Substitutions in a minibinder against a MerR family regulator

The binder covers a patch formed mostly by β-strands on a MerR family DNA-binding transcriptional regulator from the Terrabacteria group. Valine, leucine and alanine side chains give the patch a hydrophobic center, with charged and polar residues around it. All structures here are predicted, and every effect on binding is computed from them rather than measured.

Target sequence: MRVGDAAELLGISIDTLRRWAAAGKVRVRRSPGGQRLVDPTDLRRLQRARSSKKDRPIVAQSARNRFPGVVTRVNKDRVAAVVEVQAGPHRLVSLMTAEAAEELSLRAGVSVVCVVKATNVIVEVPRAR

Starting minibinder, 63 residues: SIWRIVYDVNDKSGRRETYTAEFTLDGDRETLKMNAPPNADPENVAKVRRIFRHGLRAWARFQ

A model of the two together, with the target as the first chain:
Amino acid sequence: MRVGDAAELLGISIDTLRRWAAAGKVRVRRSPGGQRLVDPTDLRRLQRARSSKKDRPIVAQSARNRFPGVVTRVNKDRVAAVVEVQAGPHRLVSLMTAEAAEELSLRAGVSVVCVVKATNVIVEVPRAR
Amino acid sequence: SIWRIVYDVNDKSGRRETYTAEFTLDGDRETLKMNAPPNADPENVAKVRRIFRHGLRAWARFQ
Repeated sequence: MRVGDAAELLGISIDTLRRWAAAGKVRVRRSPGGQRLVDPTDLRRLQRARSSKKDRPIVAQSARNRFPGVVTRVNKDRVAAVVEVQAGPHRLVSLMTAEAAEELSLRAGVSVVCVVKATNVIVEVPRAR
Repeated sequence: SIWRIVYDVNDKSGRRETYTAEFTLDGDRETLKMNAPPNADPENVAKVRRIFRHGLRAWARFQ
């Protein structure tokens, strides 16, 4: 496959693909007609790696905790909304603007995923008596 | 009981401002302790404080 077509297929710039080739991450060779061609095996490997990476956000660099659940209550006024979610055995509570709750159509029974950045998870150890 | 909140908002230049708050409900006592970032946009400080005050009352109804 031509280098330009390979870059488009992988969702990267041609310059990025050239840097990968120079770093030995992908083999590139010339055809008899002088075209630069990406190795088909390396292309398939990179497509698989990028598709998997694309399907999964970069959570490992900014880890996020995800809790699938169902909205049980929404208390709001014109300014703010407090949304209660049952996520398995856990009751979670989220604060947002009233506008945000309306935009998300949050009401009891709606299926949601609660997302918490790793840095916002507080760990406390209970004291012994 | 105590509820701790982290709330992000963008300022005029698109920079993220991070606010924290601690809501305390202890019998009849309701307290809100809010921390704004250094050099926070005054307009955002007022907006976020209002959101936190209304959030505290809504949270009290859950208790």

The binder's helix lies along target Arg73, Asn75, Asp77, Val79, Val82 and Leu95. From the binder's strands, Trp3 reaches the hydrophobic center and Asp8 forms a salt bridge with target Lys117. Each mutant is compared with the parent, meaning the best design so far, and its substitutions are carried forward only if it improves on that design.

The first mutant is R16E. Binder Arg16, on the third strand, holds its positive charge close to that of target Lys117. Predicted binding is essentially unaffected. Glu16 forms a salt bridge with the lysine, but exposed ion pairs compete with water, which may be why it adds so little. The parent keeps arginine.

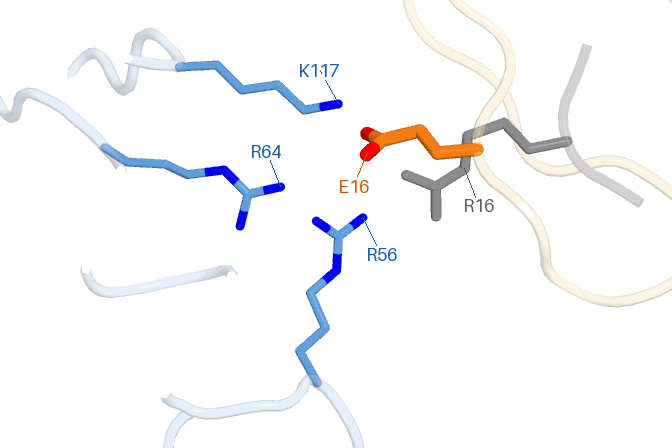
R16E near target Arg56, Arg64 and Lys117, with the old side chain gray, the new one orange and target residues blue. In every panel, a dashed line is a polar contact in that particular model; a bond that most other predictions lack is treated as absent in the text.

I5P changes a binder loop residue that rests on target Leu95. Against the parent, it likely wins on binding. Pro5 rests on the same leucine, so the contacts do not explain the gain, though proline's restricted backbone may steady the loop. This mutant becomes the parent.

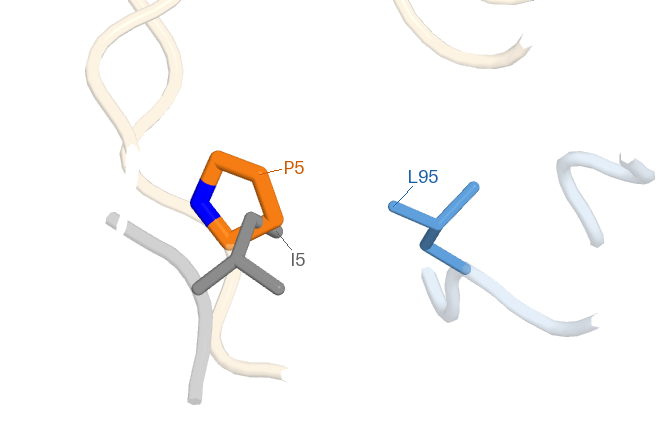
I5P beside target Leu95.

G55A adds a methyl group to the binder's helix, where Gly55 grazes target Ala80, Val82 and Leu95. The prediction: a far worse binder. No reliable bound arrangement emerges. The helix probably lies so close to the target here that a side chain has no room.

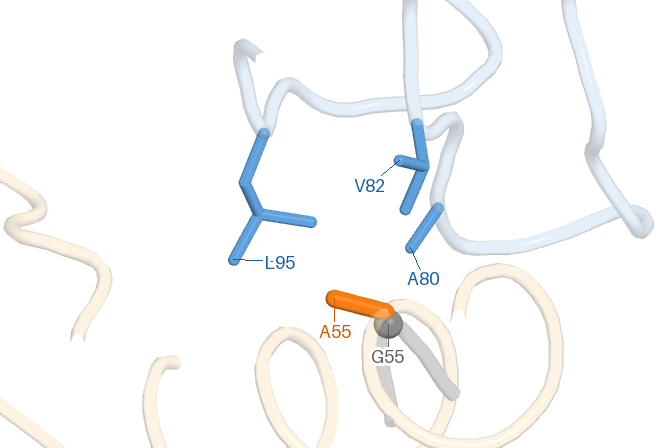
G55A laid onto the parent's pose, with target Ala80, Val82 and Leu95.

G55I puts a larger, branched hydrophobic group in place of the same glycine, facing target Ala80, Val82 and Leu95. As a result, predicted affinity decreases sharply. The binder again cannot be placed with confidence, suggesting that matching a hydrophobic surface is no help without space to fit.

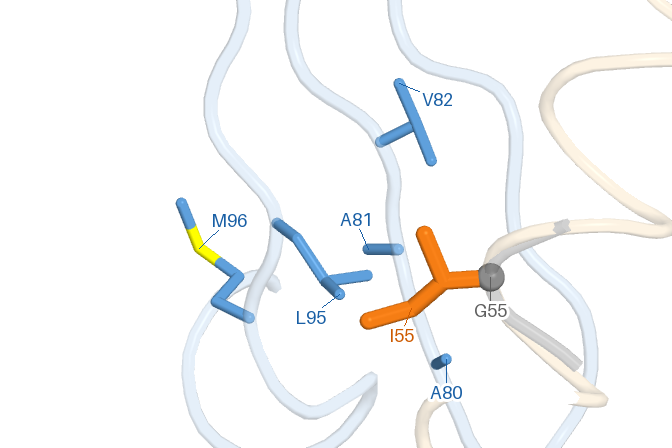
G55I laid onto the parent's pose, with target Ala80, Val82, Leu95 and Met96.

Binder Phe23, on the third strand, only brushes target Leu95. Where F23L is made, modelled affinity slips. Leu23 has no consistent contact with the target. Since the ring touches so little, its value may lie in supporting the binder's own structure.

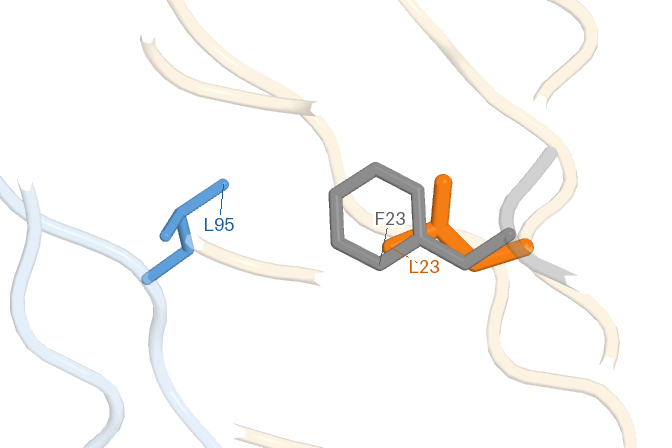
F23L near target Leu95.

F62M alters the end of the binder's helix, where Phe62 lies against target Arg73, Asn75, Val82 and Glu84 and makes a backbone hydrogen bond to that arginine. The model says the substitution strengthens the interface. Met62 keeps the hydrogen bond and the packing, except against Glu84. A flexible chain may suit this partly polar edge better than a rigid ring. F62M joins I5P in the parent.

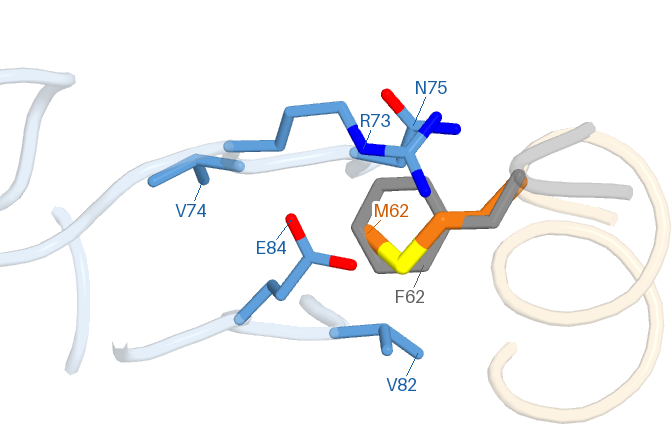
F62M among target Arg73, Asn75, Val82 and Glu84.

Next comes V6T/R16E. Binder Val6, on the second strand, contacts target Asn120, while Arg16 still faces target Lys117. Predicted binding is enhanced. Thr6 only skims Asn120, Glu16 pairs with Lys117, and binder Arg50 no longer sits near the like charge of target Arg78. R16E alone ties on an earlier background and V6T is not tested alone, so the gain may reflect a more polar strand surface, better charge matching or both. Both substitutions enter the parent.

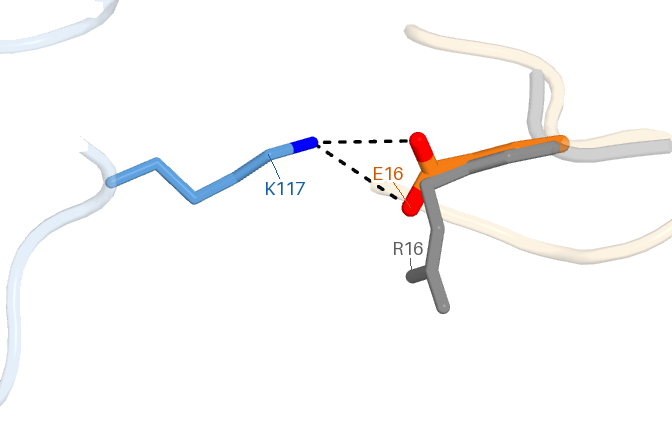
R16E beside target Lys117.

I51L moves the branch point of a binder helix side chain that touches target Leu95 and Thr97. Against the parent, it likely ties on binding. Leu51 keeps Thr97 and trades Leu95 for target Ala80, apparently an even exchange of hydrophobic contact. Ile51 stays.

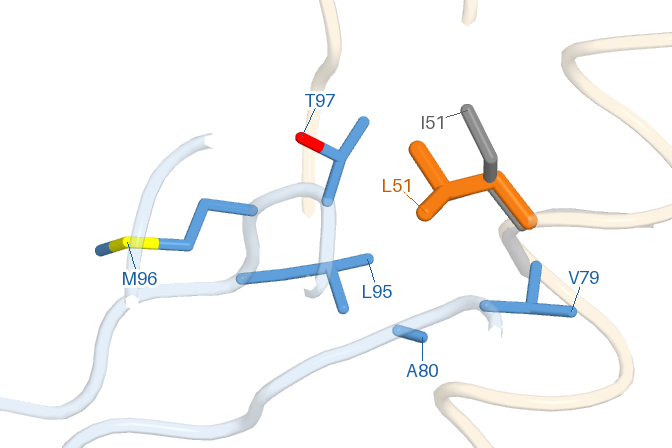
I51L with target Val79, Ala80, Leu95 and Thr97.

A58N/W59G changes neighbors in the binder's helix. Ala58 sits against target Asn75 and Val82, with a backbone hydrogen bond to the asparagine, and Trp59 also leans on Val82. The computed result: a much worse binder. The complex is too uncertain for its contacts to be read. Asparagine may fit poorly, and glycine both removes a large ring and tends to loosen helices, but neither can be blamed alone.

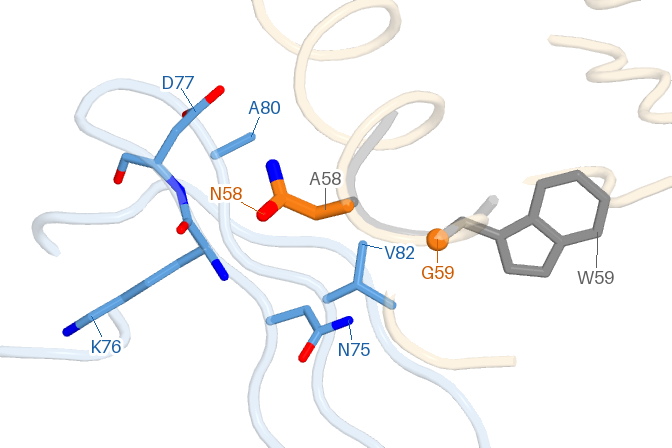
A58N/W59G laid onto the parent's pose, with target Asn75, Asp77, Ala80 and Val82.

G55R brings a long, charged side chain to the spot where binder Gly55 lightly meets target Ala80, Val82 and Leu95. As a result, expected affinity falls steeply. No dependable pose is found. Because alanine and isoleucine fare similarly, crowding is a likelier common cause than charge.

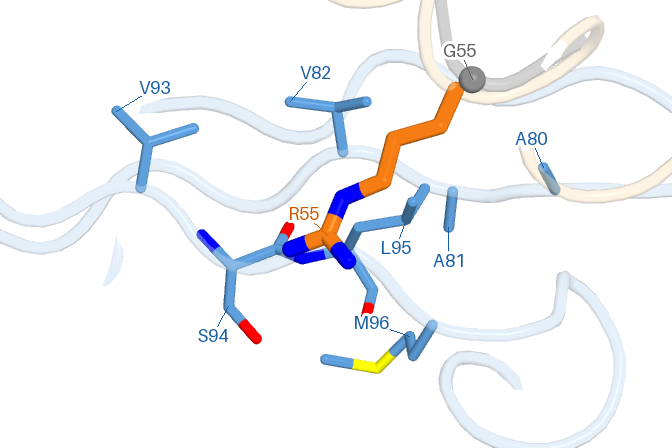
G55R laid onto the parent's pose, with target Ala80, Val82, Val93 and Leu95.

Binder Arg61, late in the helix, makes only glancing contact with target Asn75. Where R61M is made, predicted affinity is preserved. Met61 is just as peripheral, which probably explains the tie, although binder Arg50 again comes near target Arg78. The parent retains Arg61.

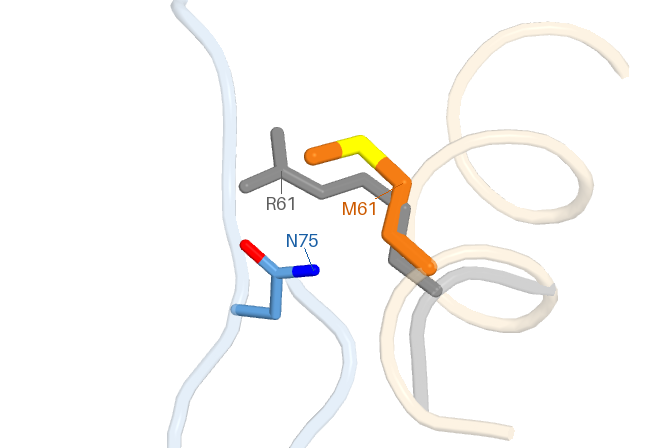
R61M near target Asn75.

H54K replaces a histidine in the binder's helix that hydrogen bonds to target Asp77 and nestles against it and Val79. The model says this greatly weakens the interface. It offers no trustworthy placement of the mutant. Lysine might seem a natural partner for aspartate, but its length may put the charged tip in a poor position to replace the hydrogen bond.

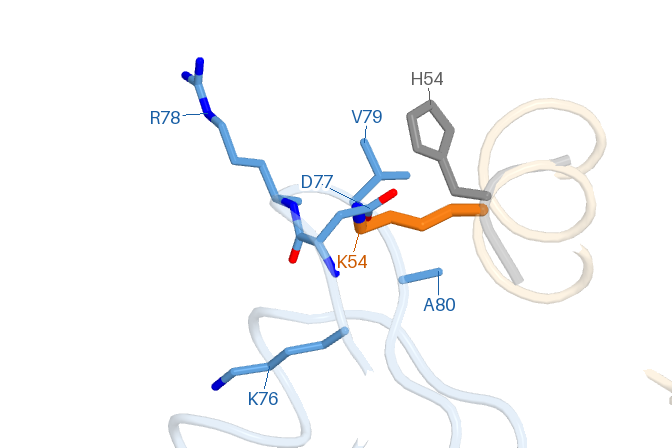
H54K laid onto the parent's pose, with target Lys76, Asp77, Arg78 and Val79.

Y7F is examined on the binder's second strand, where Tyr7 lightly touches target Leu95, Met96 and Thr97. Computed binding is about the same. Phe7 settles more firmly against Met96 and Thr97, yet the tie suggests that the hydroxyl matters little on balance. Tyr7 remains.

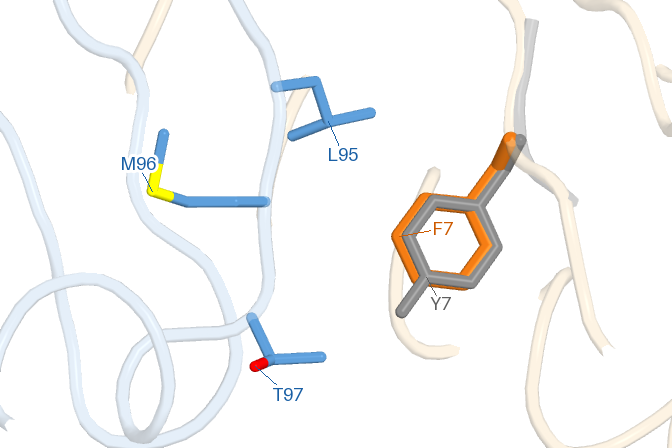
Y7F beside target Leu95, Met96 and Thr97.

M62W enlarges binder Met62, which in the current parent contacts target Arg73, Asn75, Val82 and Glu84. Against that parent, it likely loses on binding. Trp62 spreads onto target Val83 and Val93 as well, but the backbone hydrogen bond to Arg73 disappears and binder Trp59 leaves Val82. The bulky ring seems to gain its reach by shifting the helix end, in keeping with methionine's advantage over phenylalanine.

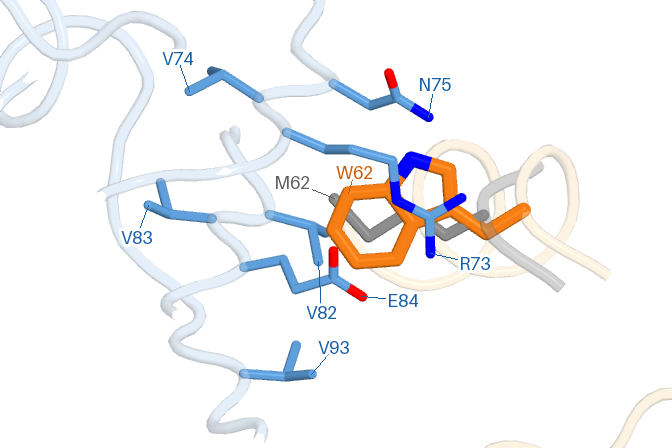
M62W among target Arg73, Asn75, Val82, Val83, Glu84 and Val93.

F23D puts a short acid in place of the binder ring at the fringe of target Leu95. The prediction: a far poorer binder. Asp23 makes no lasting target contact, and binder Trp3 loses its hold on target Val82, Val93 and Ser94. Together with the milder loss for leucine, this suggests that Phe23 provides hydrophobic support for the residues that do bind.

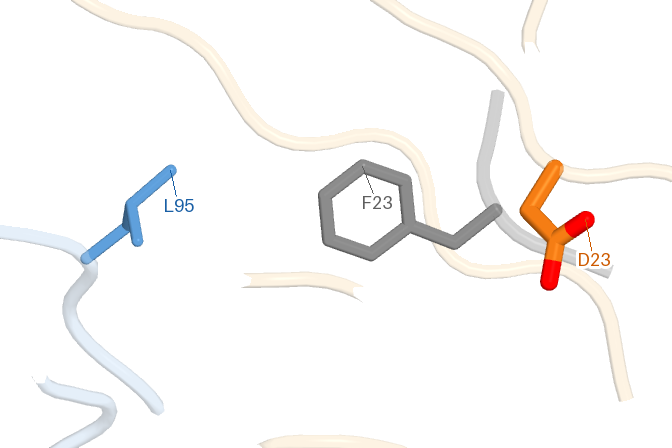
F23D near target Leu95.

W3F/I51A shrinks two binder side chains. Trp3 spans target Val82, Val93, Ser94 and Leu95, while Ile51 covers target Leu95 and Thr97. As a result of the pair, modelled affinity decreases greatly. Phe3 holds only Val93, and Ala51 scarcely reaches target Val79 and Ala80. Uncovering the hydrophobic center is the probable cause, though each substitution's share is unknown.

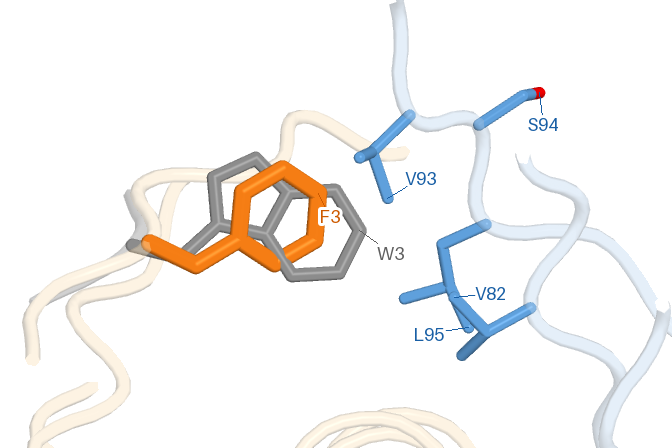
W3F over target Val82, Val93, Ser94 and Leu95.

Arg50 in the binder's helix lies against target Val79. Where R50K is made, affinity is predicted to hold. Lys50 makes the same contact, presumably because either residue can offer valine a hydrocarbon stem. The parent is unchanged.

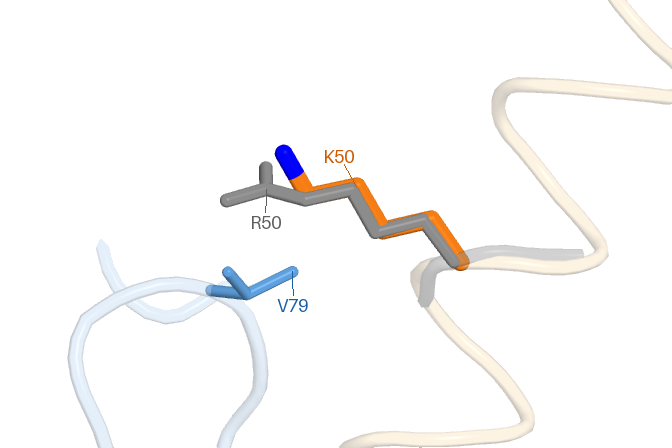
R50K beside target Val79.

H54S/A58I shrinks one binder helix residue and enlarges another. His54 bonds to target Asp77 and touches Val79, while Ala58 meets target Asn75 and Val82. The model says the interface stays about as strong. Ser54 keeps the Asp77 hydrogen bond and the Val79 contact. Ile58 adds packing against target Lys76, Asp77 and Ala80 but gives up the backbone bond to Asn75, and binder Arg50 and Trp59 lose their packing on the target. Gains and losses appear to cancel, and neither substitution is kept.

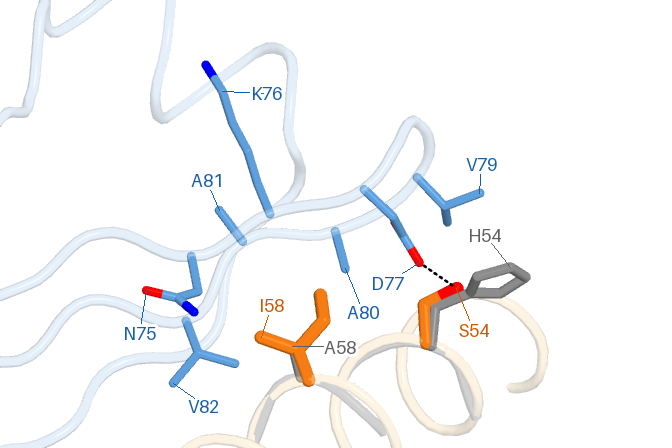
H54S/A58I with the parent laid onto the new pose, near target Asn75, Asp77, Val79 and Val82.

T6I is examined where binder Thr6 just reaches target Asn120. Predicted binding is essentially unaffected. Ile6 makes fuller contact with the asparagine while binder Met62 loses target Glu84, possibly an offsetting change. Thr6 stays.

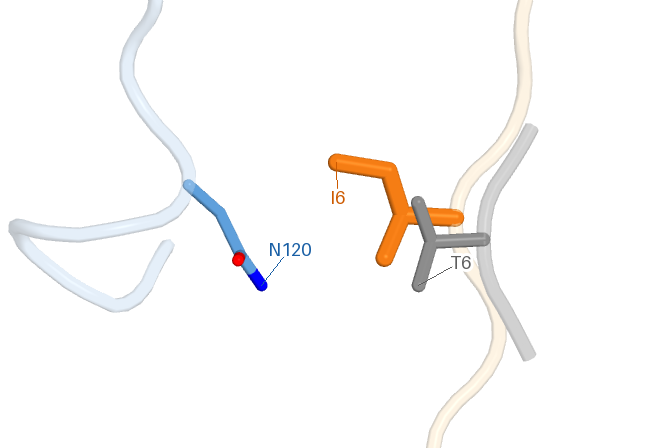
T6I beside target Asn120.

The best design of the series is I5P/V6T/R16E/F62M. It is predicted to bind far better than the starting design, and its interface is modelled with confidence.

Final sequence: SIWRPTYDVNDKSGREETYTAEFTLDGDRETLKMNAPPNADPENVAKVRRIFRHGLRAWARMQ

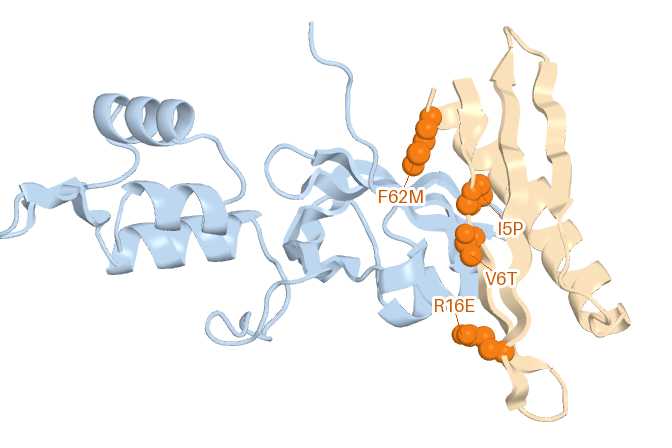
The whole final complex, with the target pale blue, the binder pale orange and the side chains that differ from the start as orange spheres.

Against this target, the predictions favor a binder that covers the hydrophobic center around target Val82, Val93 and Leu95. Binder Trp3, Ile51, Phe52 and Trp59 supply the large nonpolar side chains, with leucine an equal alternative at position 51. Proline is preferred to isoleucine at loop position 5, and Phe23 appears to give support from behind. Binder position 55 calls for glycine, and position 62 does better with flexible methionine than with either aromatic residue tried.

Around that center, the predictions favor a hydrogen bond from binder position 54 to target Asp77, supplied by histidine or, alongside Ile58, by serine. Binder Ala58 and Met62 add backbone hydrogen bonds to target Asn75 and Arg73. Binder Asp8 and Glu16 pair with target Lys117, the glutamate being favored in combination with Thr6. Binder positions 6, 7, 50 and 61 allow some variation. The changes to avoid are a side chain at position 55, lysine at 54, tryptophan at 62, leucine or especially aspartate at 23, and the pairs W3F/I51A and A58N/W59G.